A phenylalanine in a loop of the target offers its ring to an approaching helix, beside a set of strands bearing leucine, isoleucine and histidine side chains. The target is a peptide-methionine (R)-S-oxide reductase from Alphaproteobacteria, possibly one domain of it, and the binder is a helical minibinder of 93 residues. All structures are computed, as is every judgement that a substitution helps, harms or preserves binding; nothing is measured.

Target sequence: MKQALNRRRFLKGTAIATAGMTMSHTASADLVAGQDGYPYEITKTDAEWRAQLGDFAFGILREGKTEPEGSSPMLEDKRAGHFECKGCDLPLYQSIFRVYPGKGWVFFRVAEPNSLLAGIDGPNGATMDPNFNALLEGTPELGELFSIEVHCRRCGSHMGHILPIKGQALHCIDGTSLNLVPA

Starting binder: MKELYEKIRKMDFDELEAFLEENFPESVFPDVKEMVRILRKADEGYGHVSVEEGDKLFDAYLRMLKSKGNDISEEKAFALFLALKDAALRGRR

The predicted pose of the binder on its target:
């Protein structure tokens, strides 16, 4: 997950470090949440989102950053219930579908119906620099490049990616993007 | 790898389907057709599909990779996936 931010959208401007201006995986700022033309049900200014979420969560939900591996307290929260979008409270996942593959993010097998959109090349899609990714054969980061971004259908907030773990497609979600509602 | 990626990203969806059918066994042609169908829909929908269709796309892709066994390197599989994702964006521009 973390490597994806540095390898995201190489075709759109990161193949050569995004024309030398930015070396960050956020160089694809044209993919900021809610600004892709899709008619989201909830629209707020960046200032309103930042006031609601705080700077750290804003960076993840609205700017498509990935939280540091292992950093979310949600990793240790095993209570039953459901998970909602931190931005808008739309139900996204049920705890019965949560799985624990031994990785540092929150994983699910399947989302609630009609909860998310899959951005095939969504606001924070995977890095697409074939020169760098082709050289990383056999690395752990290669699996992160086989991903589809998912974001909240209602407000557009970035959640994470569908990616392969041991040959199975799982939803790899930033814990910061979720609120747990205990049963 | 770079040459494969550049070749695929220039194909229209009919060409992409034919190319995949030339390079994958008949046992996964339903998966090829499903993947191309979903990519067309994403292209028409500003790069978006439902999460259910995203799941189906990824599952079809994984079955296609499995059908090759050791016949395709991870590097080529990765370039193929990136090219398919890039192809879905052609209609957004």
């Amino acid at each position: 997950m973390k490597q994806a931010l540095n390898r995201r959208r190489f075709l759109k401007g990161t193949a050569i470090a995004t024309a030398g201006m930015t070396m960050s995986h956020t160089a694809s700022a044209d993919l900021v949440a809610g600004q892709d033309g899709y008619p989201y049900e909830i629209t707020k200014t960046d200032a309103e989102w930042r006031a609601q979420l705080g700077d750290f969560a804003f960076g993840i939900l609205r700017e498509g950053k990935t939280e540091p591996e292992g950093s979310s307290p949600m990793l240790e929260d095993k209570r039953a219930g459901h998970f909602e979008c931190k931005g808008c409270d739309l139900p996204l996942y049920q705890s019965i579908f949560r799985v624990y593959p031994g990785k540092g993010w929150v994983f699910f097998r399947v989302a609630e119906p009609n909860s998310l959109l899959a951005g095939i090349d969504g606001p924070n899609g995977a890095t697409m620099d074939p020169n760098f990714n082709a050289l990383l054969e056999g690395t752990p980061e290669l699996g992160e490049l086989f991903s589809i971004e998912v974001h909240c259908r209602r407000c557009g907030s970035h959640m994470g990616h569908i990616l392969p773990i041991k040959g199975q497609a799982l939803h790899c979600i930033d814990g910061t993007s979720l609120n747990l509602v205990p049963a | 790898m770079k040459e494969l990626y550049e070749k695929i990203r220039k194909m229209d969806f009919d060409e992409l389907e034919a190319f995949l059918e030339e390079n994958f066994p008949e046992s996964v042609f339903p998966d090829v057709k499903e993947m191309v169908r979903i990519l067309r829909k994403a292209d028409e929908g500003y790069g978006h599909v439902s999460v259910e269709e995203g799941d189906k796309l990824f599952d079809a892709y994984l079955r296609m990779l499995k059908s090759k066994g050791n016949d395709i390197s991870e590097e080529k599989a990765f370039a193929l996936f990136l090219a398919l994702k890039d192809a879905a964006l052609r209609g957004r521009r």

That phenylalanine is target Phe146, which meets binder Phe58 in helix 4 and Phe78 and Phe81 in helix 5. Nearby, the backbones of binder Val49 and Val51 hydrogen-bond to those of target Ala118 and Leu116, and binder Asp55 hydrogen-bonds to target His171. Each variant is compared with its parent sequence, the best design up to that point.

Introduced into the starting binder, Phe78Asp/Lys85Phe/Asp86Asn is predicted to impair binding. In helix 5, Phe78 rests on target Leu142, Leu145 and Phe146, a nonpolar surface where aspartate finds no lasting contact. Position 85 moves from target Ile120 to Gly122 and Pro123, and position 86 loses a marginal contact. Charge at 78 is a plausible cause, though it is not tested alone.

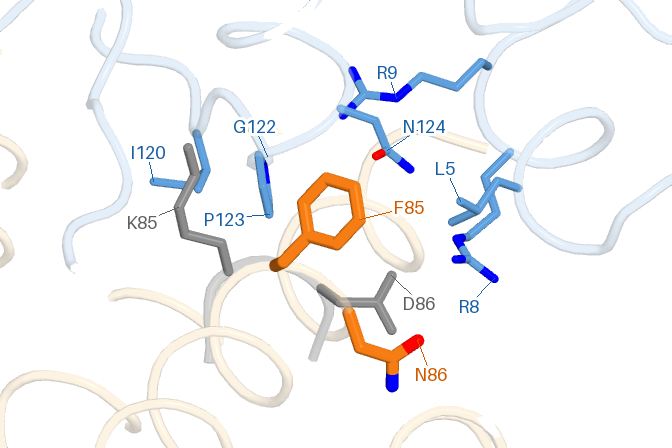
Lys85Phe and Asp86Asn near target Ile120, Gly122 and Pro123, with old side chains in gray, new ones in orange and target residues in blue. Only one of the repeated predictions is pictured each time, with dashes for its possible hydrogen bonds; the text counts only contacts that most of the models share.

Given Ser27Glu/Leu39Phe/Ala42Leu, improved binding is expected. All lie in helix 3: position 27 stays clear of the target, 39 still grazes target Ile120, and 42 still packs against it. Leucine may fill that space better than alanine, but the pose also shifts, and binder Arg92 gains a hydrogen bond to the Ile120 backbone as Gly47 loses one. This variant becomes the parent sequence.

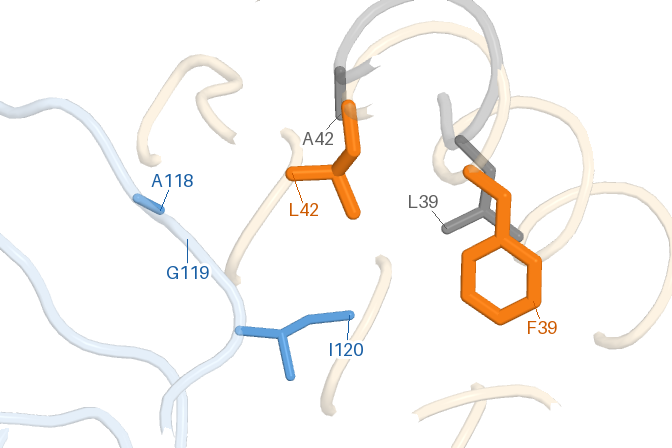
Ala42Leu and Leu39Phe beside target Ala118, Gly119 and Ile120.

The substitution Leu82Met produces essentially no change in predicted binding. Both side chains pack from helix 5 against target Phe132, suggesting that either nonpolar residue of this size serves. Leucine is retained.

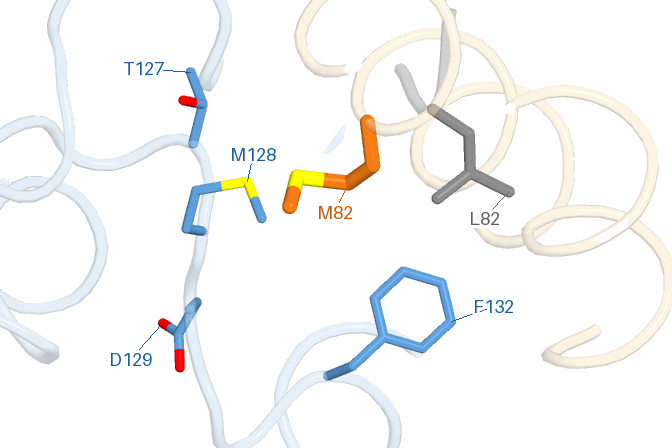
Leu82Met near target Met128 and Phe132, with the old binder laid onto the new pose.

With Val51Asp, the modelled hold on the target is much looser. Val51, in helix 4, packs against target Ala111 and Leu116 while pairing with the Leu116 backbone; with aspartate, the binder cannot be placed reliably. The site probably needs a compact nonpolar group, since a carboxylate would give up its water for little in return.

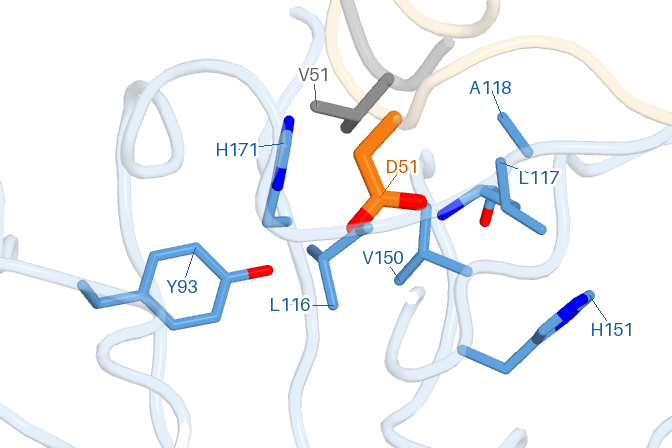
Val51Asp near target Leu116, Val150 and His171, with the variant laid onto the earlier pose.

Under Lys56Arg/Glu74Val, interaction with the target is predicted to be favoured. Position 56, in helix 4, makes no sustained contact either way. In helix 5, Glu74 lies against target Phe10 and Leu11, whereas Val74 meets target Leu142 in a shifted pose. Valine suits nonpolar neighbours better than glutamate does, which may explain the gain. Both substitutions enter the parent sequence.

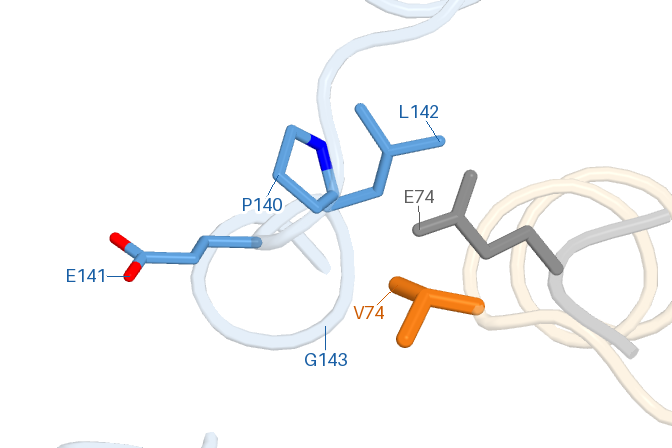
Glu74Val near target Pro140, Glu141 and Leu142, with the old binder laid onto the new pose.

Glu52Gly/Asp55Tyr/Glu75Trp greatly weakens computed binding, and no dependable pose emerges. In the parent, helix 4 uses Glu52 to hydrogen-bond to the backbone of target Asn114 and Asp55 to reach target His171, while Glu75 only brushes target leucines. Removing both helix 4 carboxylates is a likely cause, although glycine may also loosen the helix.

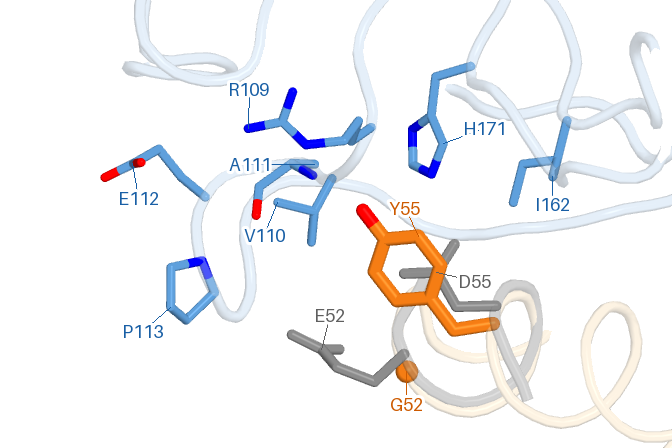
Asp55Tyr and Glu52Gly near target Ala111, Pro113 and His171, with the variant laid onto the earlier pose.

Placed in the parent sequence, Asp43Lys/Tyr46Gly/Phe58Arg severely impairs predicted binding. Lys43 forfeits the salt bridge to target Arg8, and Gly46 loses the loop's packing on target Gly37, Tyr38 and Pro39. Phe58 spans target Phe146, Ser147, Ile148, Ile162, Leu163, Pro164 and Ala169, of which arginine keeps only Ile162 and Ala169. A charged group seems ill suited to this largely nonpolar patch, but any of these losses could matter.

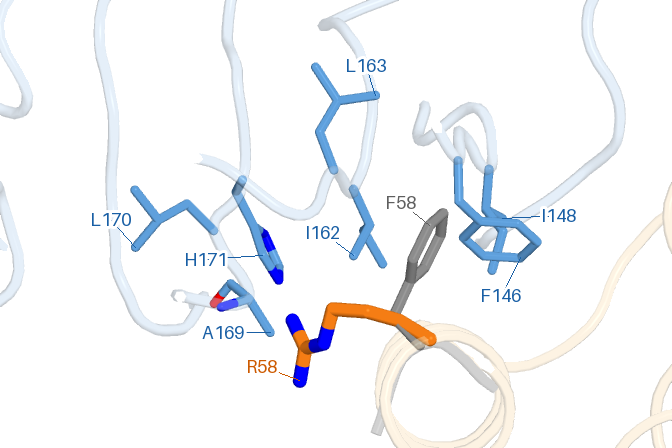
Phe58Arg among target Phe146, Ile148, Ile162 and Ala169.

For His48Gln/Asp55Ala/Arg92Lys, the expectation is greatly diminished binding, with the binder's placement left uncertain. In the parent, the loop residue His48 packs against target Tyr38, Leu117 and His151, and Arg92 forms a salt bridge with target Asp30. Lysine keeps that charge, but glutamine lacks the ring and alanine cannot hydrogen-bond to target His171, making these the likelier causes.

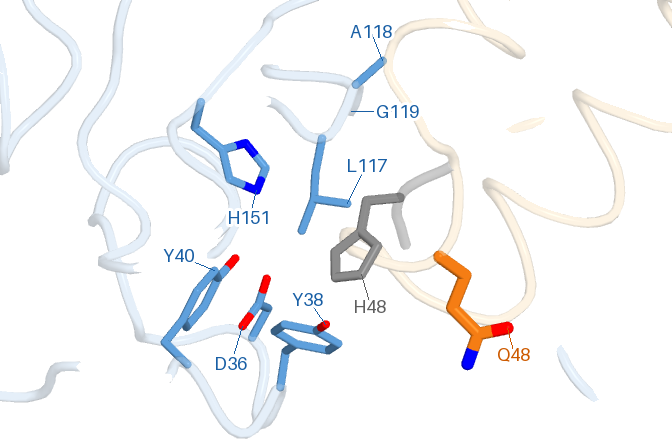
His48Gln near target Tyr38, Leu117 and His151, with the variant laid onto the earlier pose.

Changing Phe81 to methionine (Phe81Met) makes little difference to modelled binding. Either residue packs against target Phe146, which gains a contact from binder Lys85 and loses one from Tyr61. Nonpolar bulk appears sufficient here without an aromatic ring, and the parent stands.

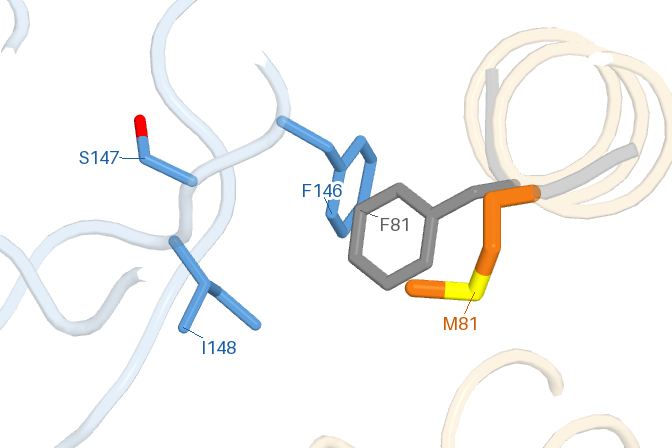
Phe81Met beside target Phe146, Ser147 and Ile148.

Phe58Tyr/Arg92Ala loosens the predicted hold on the target. Tyrosine keeps most of the phenylalanine's packing and adds a hydrogen bond to the backbone of target Phe146, but loses target Leu163. Alanine gives up the salt bridge with target Asp30. The decline could reflect that lost charge pair or the cost of burying a hydroxyl; an added hydrogen bond does not guarantee a gain.

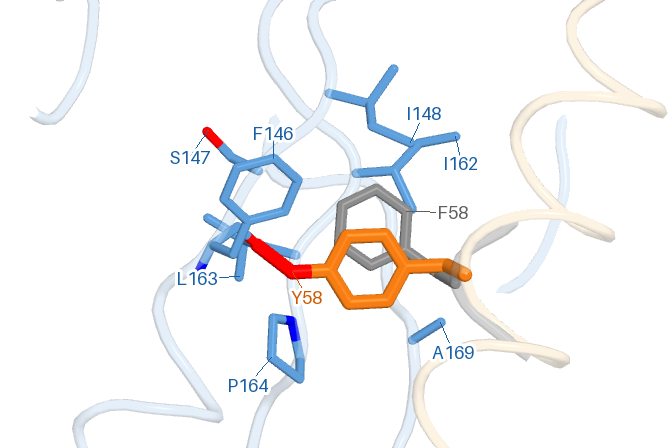
Phe58Tyr among target Phe146, Ile148, Ile162 and Pro164.

Under Asp14Asn/Val51Phe, the computed interaction is strongly disfavoured, and no credible complex results. Asp14, in helix 2, has no regular target partner, so suspicion falls on position 51. Phenylalanine is nonpolar but probably too large to fit against target Ala111 and Leu116 while the backbones stay paired. Together with Val51Asp, this suggests limits on both size and polarity.

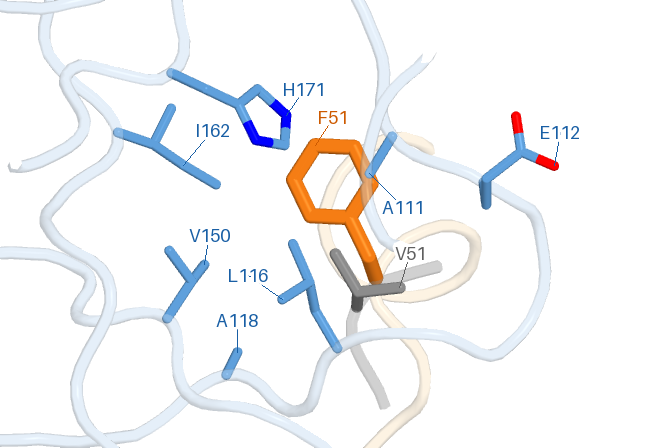
Asp14Asn/Val51Phe, shown at position 51 near target Ala111, Leu116 and Ile162.

Ala77Leu/Phe78Pro/Leu89Val leaves predicted binding about as it is. Phe78 covers target Phe132, Leu135, Leu142, Leu145 and Phe146, whereas proline meets only Gly143. Position 77 loses a faint contact, and Val89 keeps target Ile120 but not Gly122 or Pro123. Although the pose shifts and binder Lys85 reaches Phe146, the contacts do not explain this tolerance. The ring at 78 is evidently dispensable in this combination, which is not adopted.

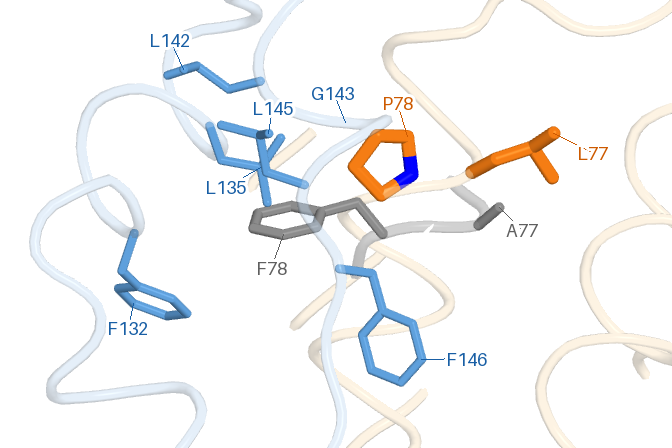
Phe78Pro and Ala77Leu near target Leu142, Gly143 and Phe146.

Exchanged into the parent sequence, Arg90Lys does not appreciably alter computed binding. This helix 5 residue skims target Arg8 before and Arg7 afterwards, so a conservative change at so marginal a contact probably has little to disturb.

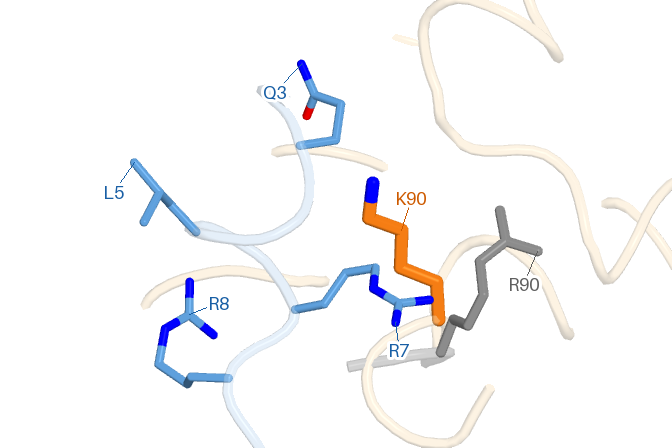
Arg90Lys near target Arg7 and Arg8.

Given Met1Ile/Tyr61Gln, diminished binding is expected. The binder's first residue loses a glancing contact with target Leu136, while position 61, in helix 4, still touches target Phe146 in a shifted pose. Glutamine offers a smaller, more polar surface than the tyrosine ring, which may account for the decline even though the contact persists.

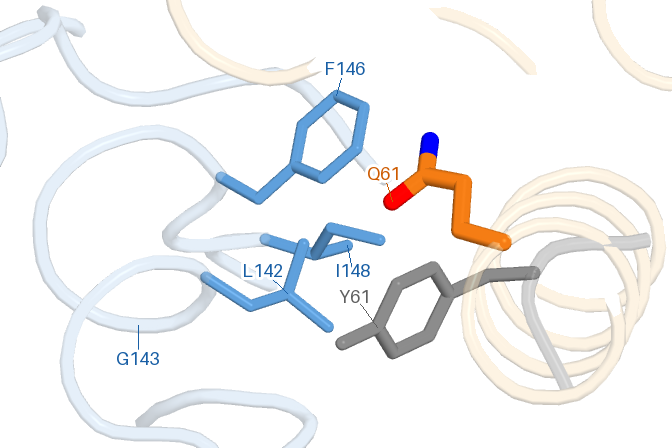
Tyr61Gln near target Leu142, Phe146 and Ile148.

The substitution Glu44Phe brings no clear change in predicted binding. Neither side chain at this loop position engages the target steadily. As the pose shifts, binder Tyr46 leaves target Gly37, Tyr38 and Pro39, while Leu42, Phe78 and Leu82 gain packing, perhaps in compensation. The parent keeps its glutamate.

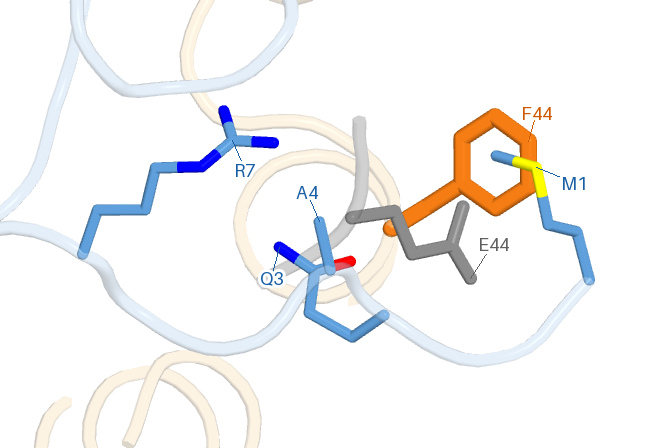
Glu44Phe near target Gln3, Ala4 and Arg7.

With Val49Leu/Ala88Gly/Arg90Met, the modelled hold is far looser, and the binder has no trustworthy placement. Val49 both packs on target Ala118 and pairs with its backbone, whereas Ala88 and Arg90 make only slight contacts. Leucine may suit this strand-like pairing less well than a β-branched valine, although glycine could also destabilise helix 5.

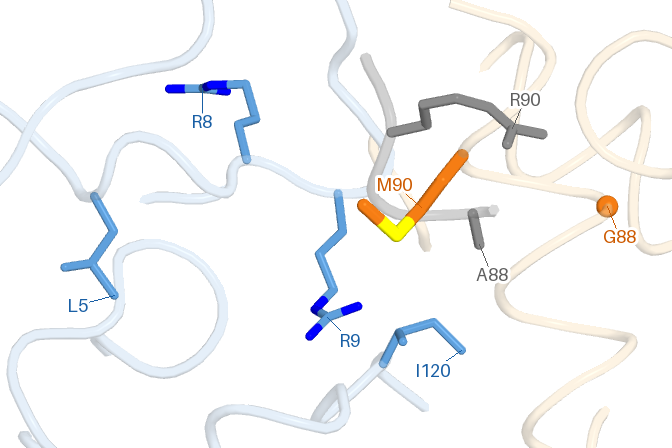
Arg90Met and Ala88Gly near target Arg8, Arg9 and Ile120.

Under Gly45Asp/Asp55Glu/Glu75Asn, the interaction is predicted to be heavily disfavoured. Glu55 keeps the charge but loses the hydrogen bond to target His171, merely grazing Ile162. Asp45 brushes target Tyr38, and Asn75 makes no steady contact. In the shifted pose, binder Val51 and Glu52 also lose their hydrogen bonds. Aspartate's short reach may therefore matter, though replacing a flexible loop glycine could contribute.

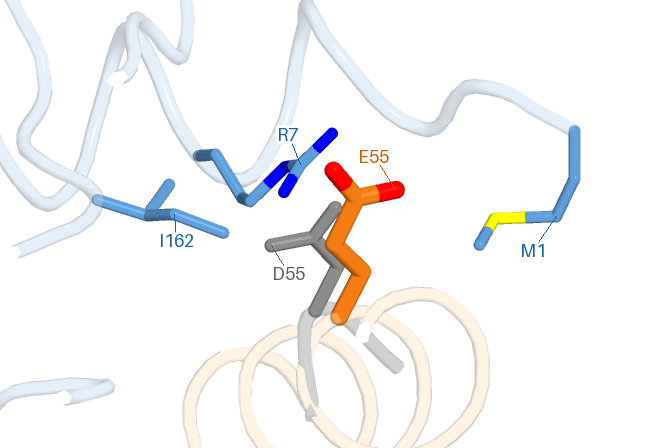
Asp55Glu near target Ile162, with the old binder laid onto the new pose.

Leu20Ala strengthens predicted binding. This helix 2 position makes no sustained target contact with either residue, so the effect is presumably indirect, perhaps through altered packing among the binder's helices. In the new pose, binder Lys2, Tyr5 and Val74 gain target Thr139, Leu142 and Leu135, respectively, while Phe58 leaves target Phe146 and Phe78 leaves Leu142. The substitution is carried forward.

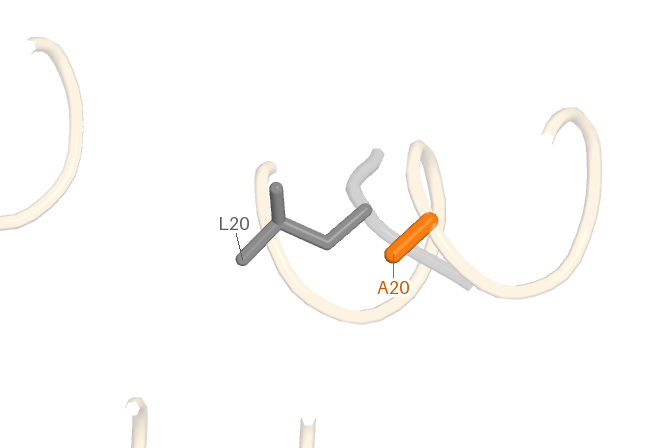
Leu20Ala, with no target residue close enough to be drawn.

The best design overall thus carries Leu20Ala/Ser27Glu/Leu39Phe/Ala42Leu/Lys56Arg/Glu74Val. Its modelled interface is confident, and it is predicted to bind far better than the starting binder.

Final binder: MKELYEKIRKMDFDELEAFAEENFPEEVFPDVKEMVRIFRKLDEGYGHVSVEEGDRLFDAYLRMLKSKGNDISVEKAFALFLALKDAALRGRR

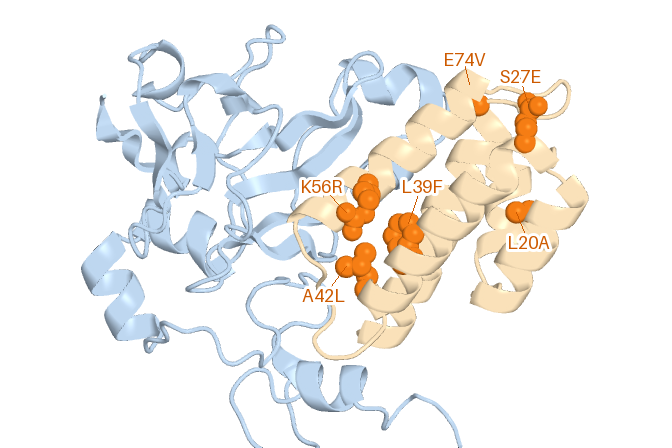
The whole final complex, with the target in pale blue, the binder in pale orange and side chains that differ from the start as orange spheres.

The predictions favour a binder that pairs its backbone with target Leu116 and Ala118 through compact nonpolar residues, here Val51 and Val49. Around them, they favour His48 against target Tyr38 and Leu117, Glu52 reaching the backbone of target Asn114, and a short carboxylate, Asp55, facing target His171. Every variant that replaces Asp55 fares much worse, though each carries other substitutions; within this group, only Val51 is tested alone.

The neighbouring surface appears to want nonpolar cover: Phe58 over target Ile148, Ile162, Leu163 and Pro164, Tyr61 and a bulky nonpolar residue at 81 against target Phe146, Leu42 against target Ile120, and Val74 against target Leu135. Helix 5 is comparatively permissive, accepting methionine at 81 or 82 and, in one combination, proline at 78. The predictions argue against charge or bulk at 51 and, less directly, against charge at 58 or 78 and a longer side chain at 49 or 55. Positions away from the interface also deserve attention, since a smaller residue at 20 improves the computed binding without touching the target.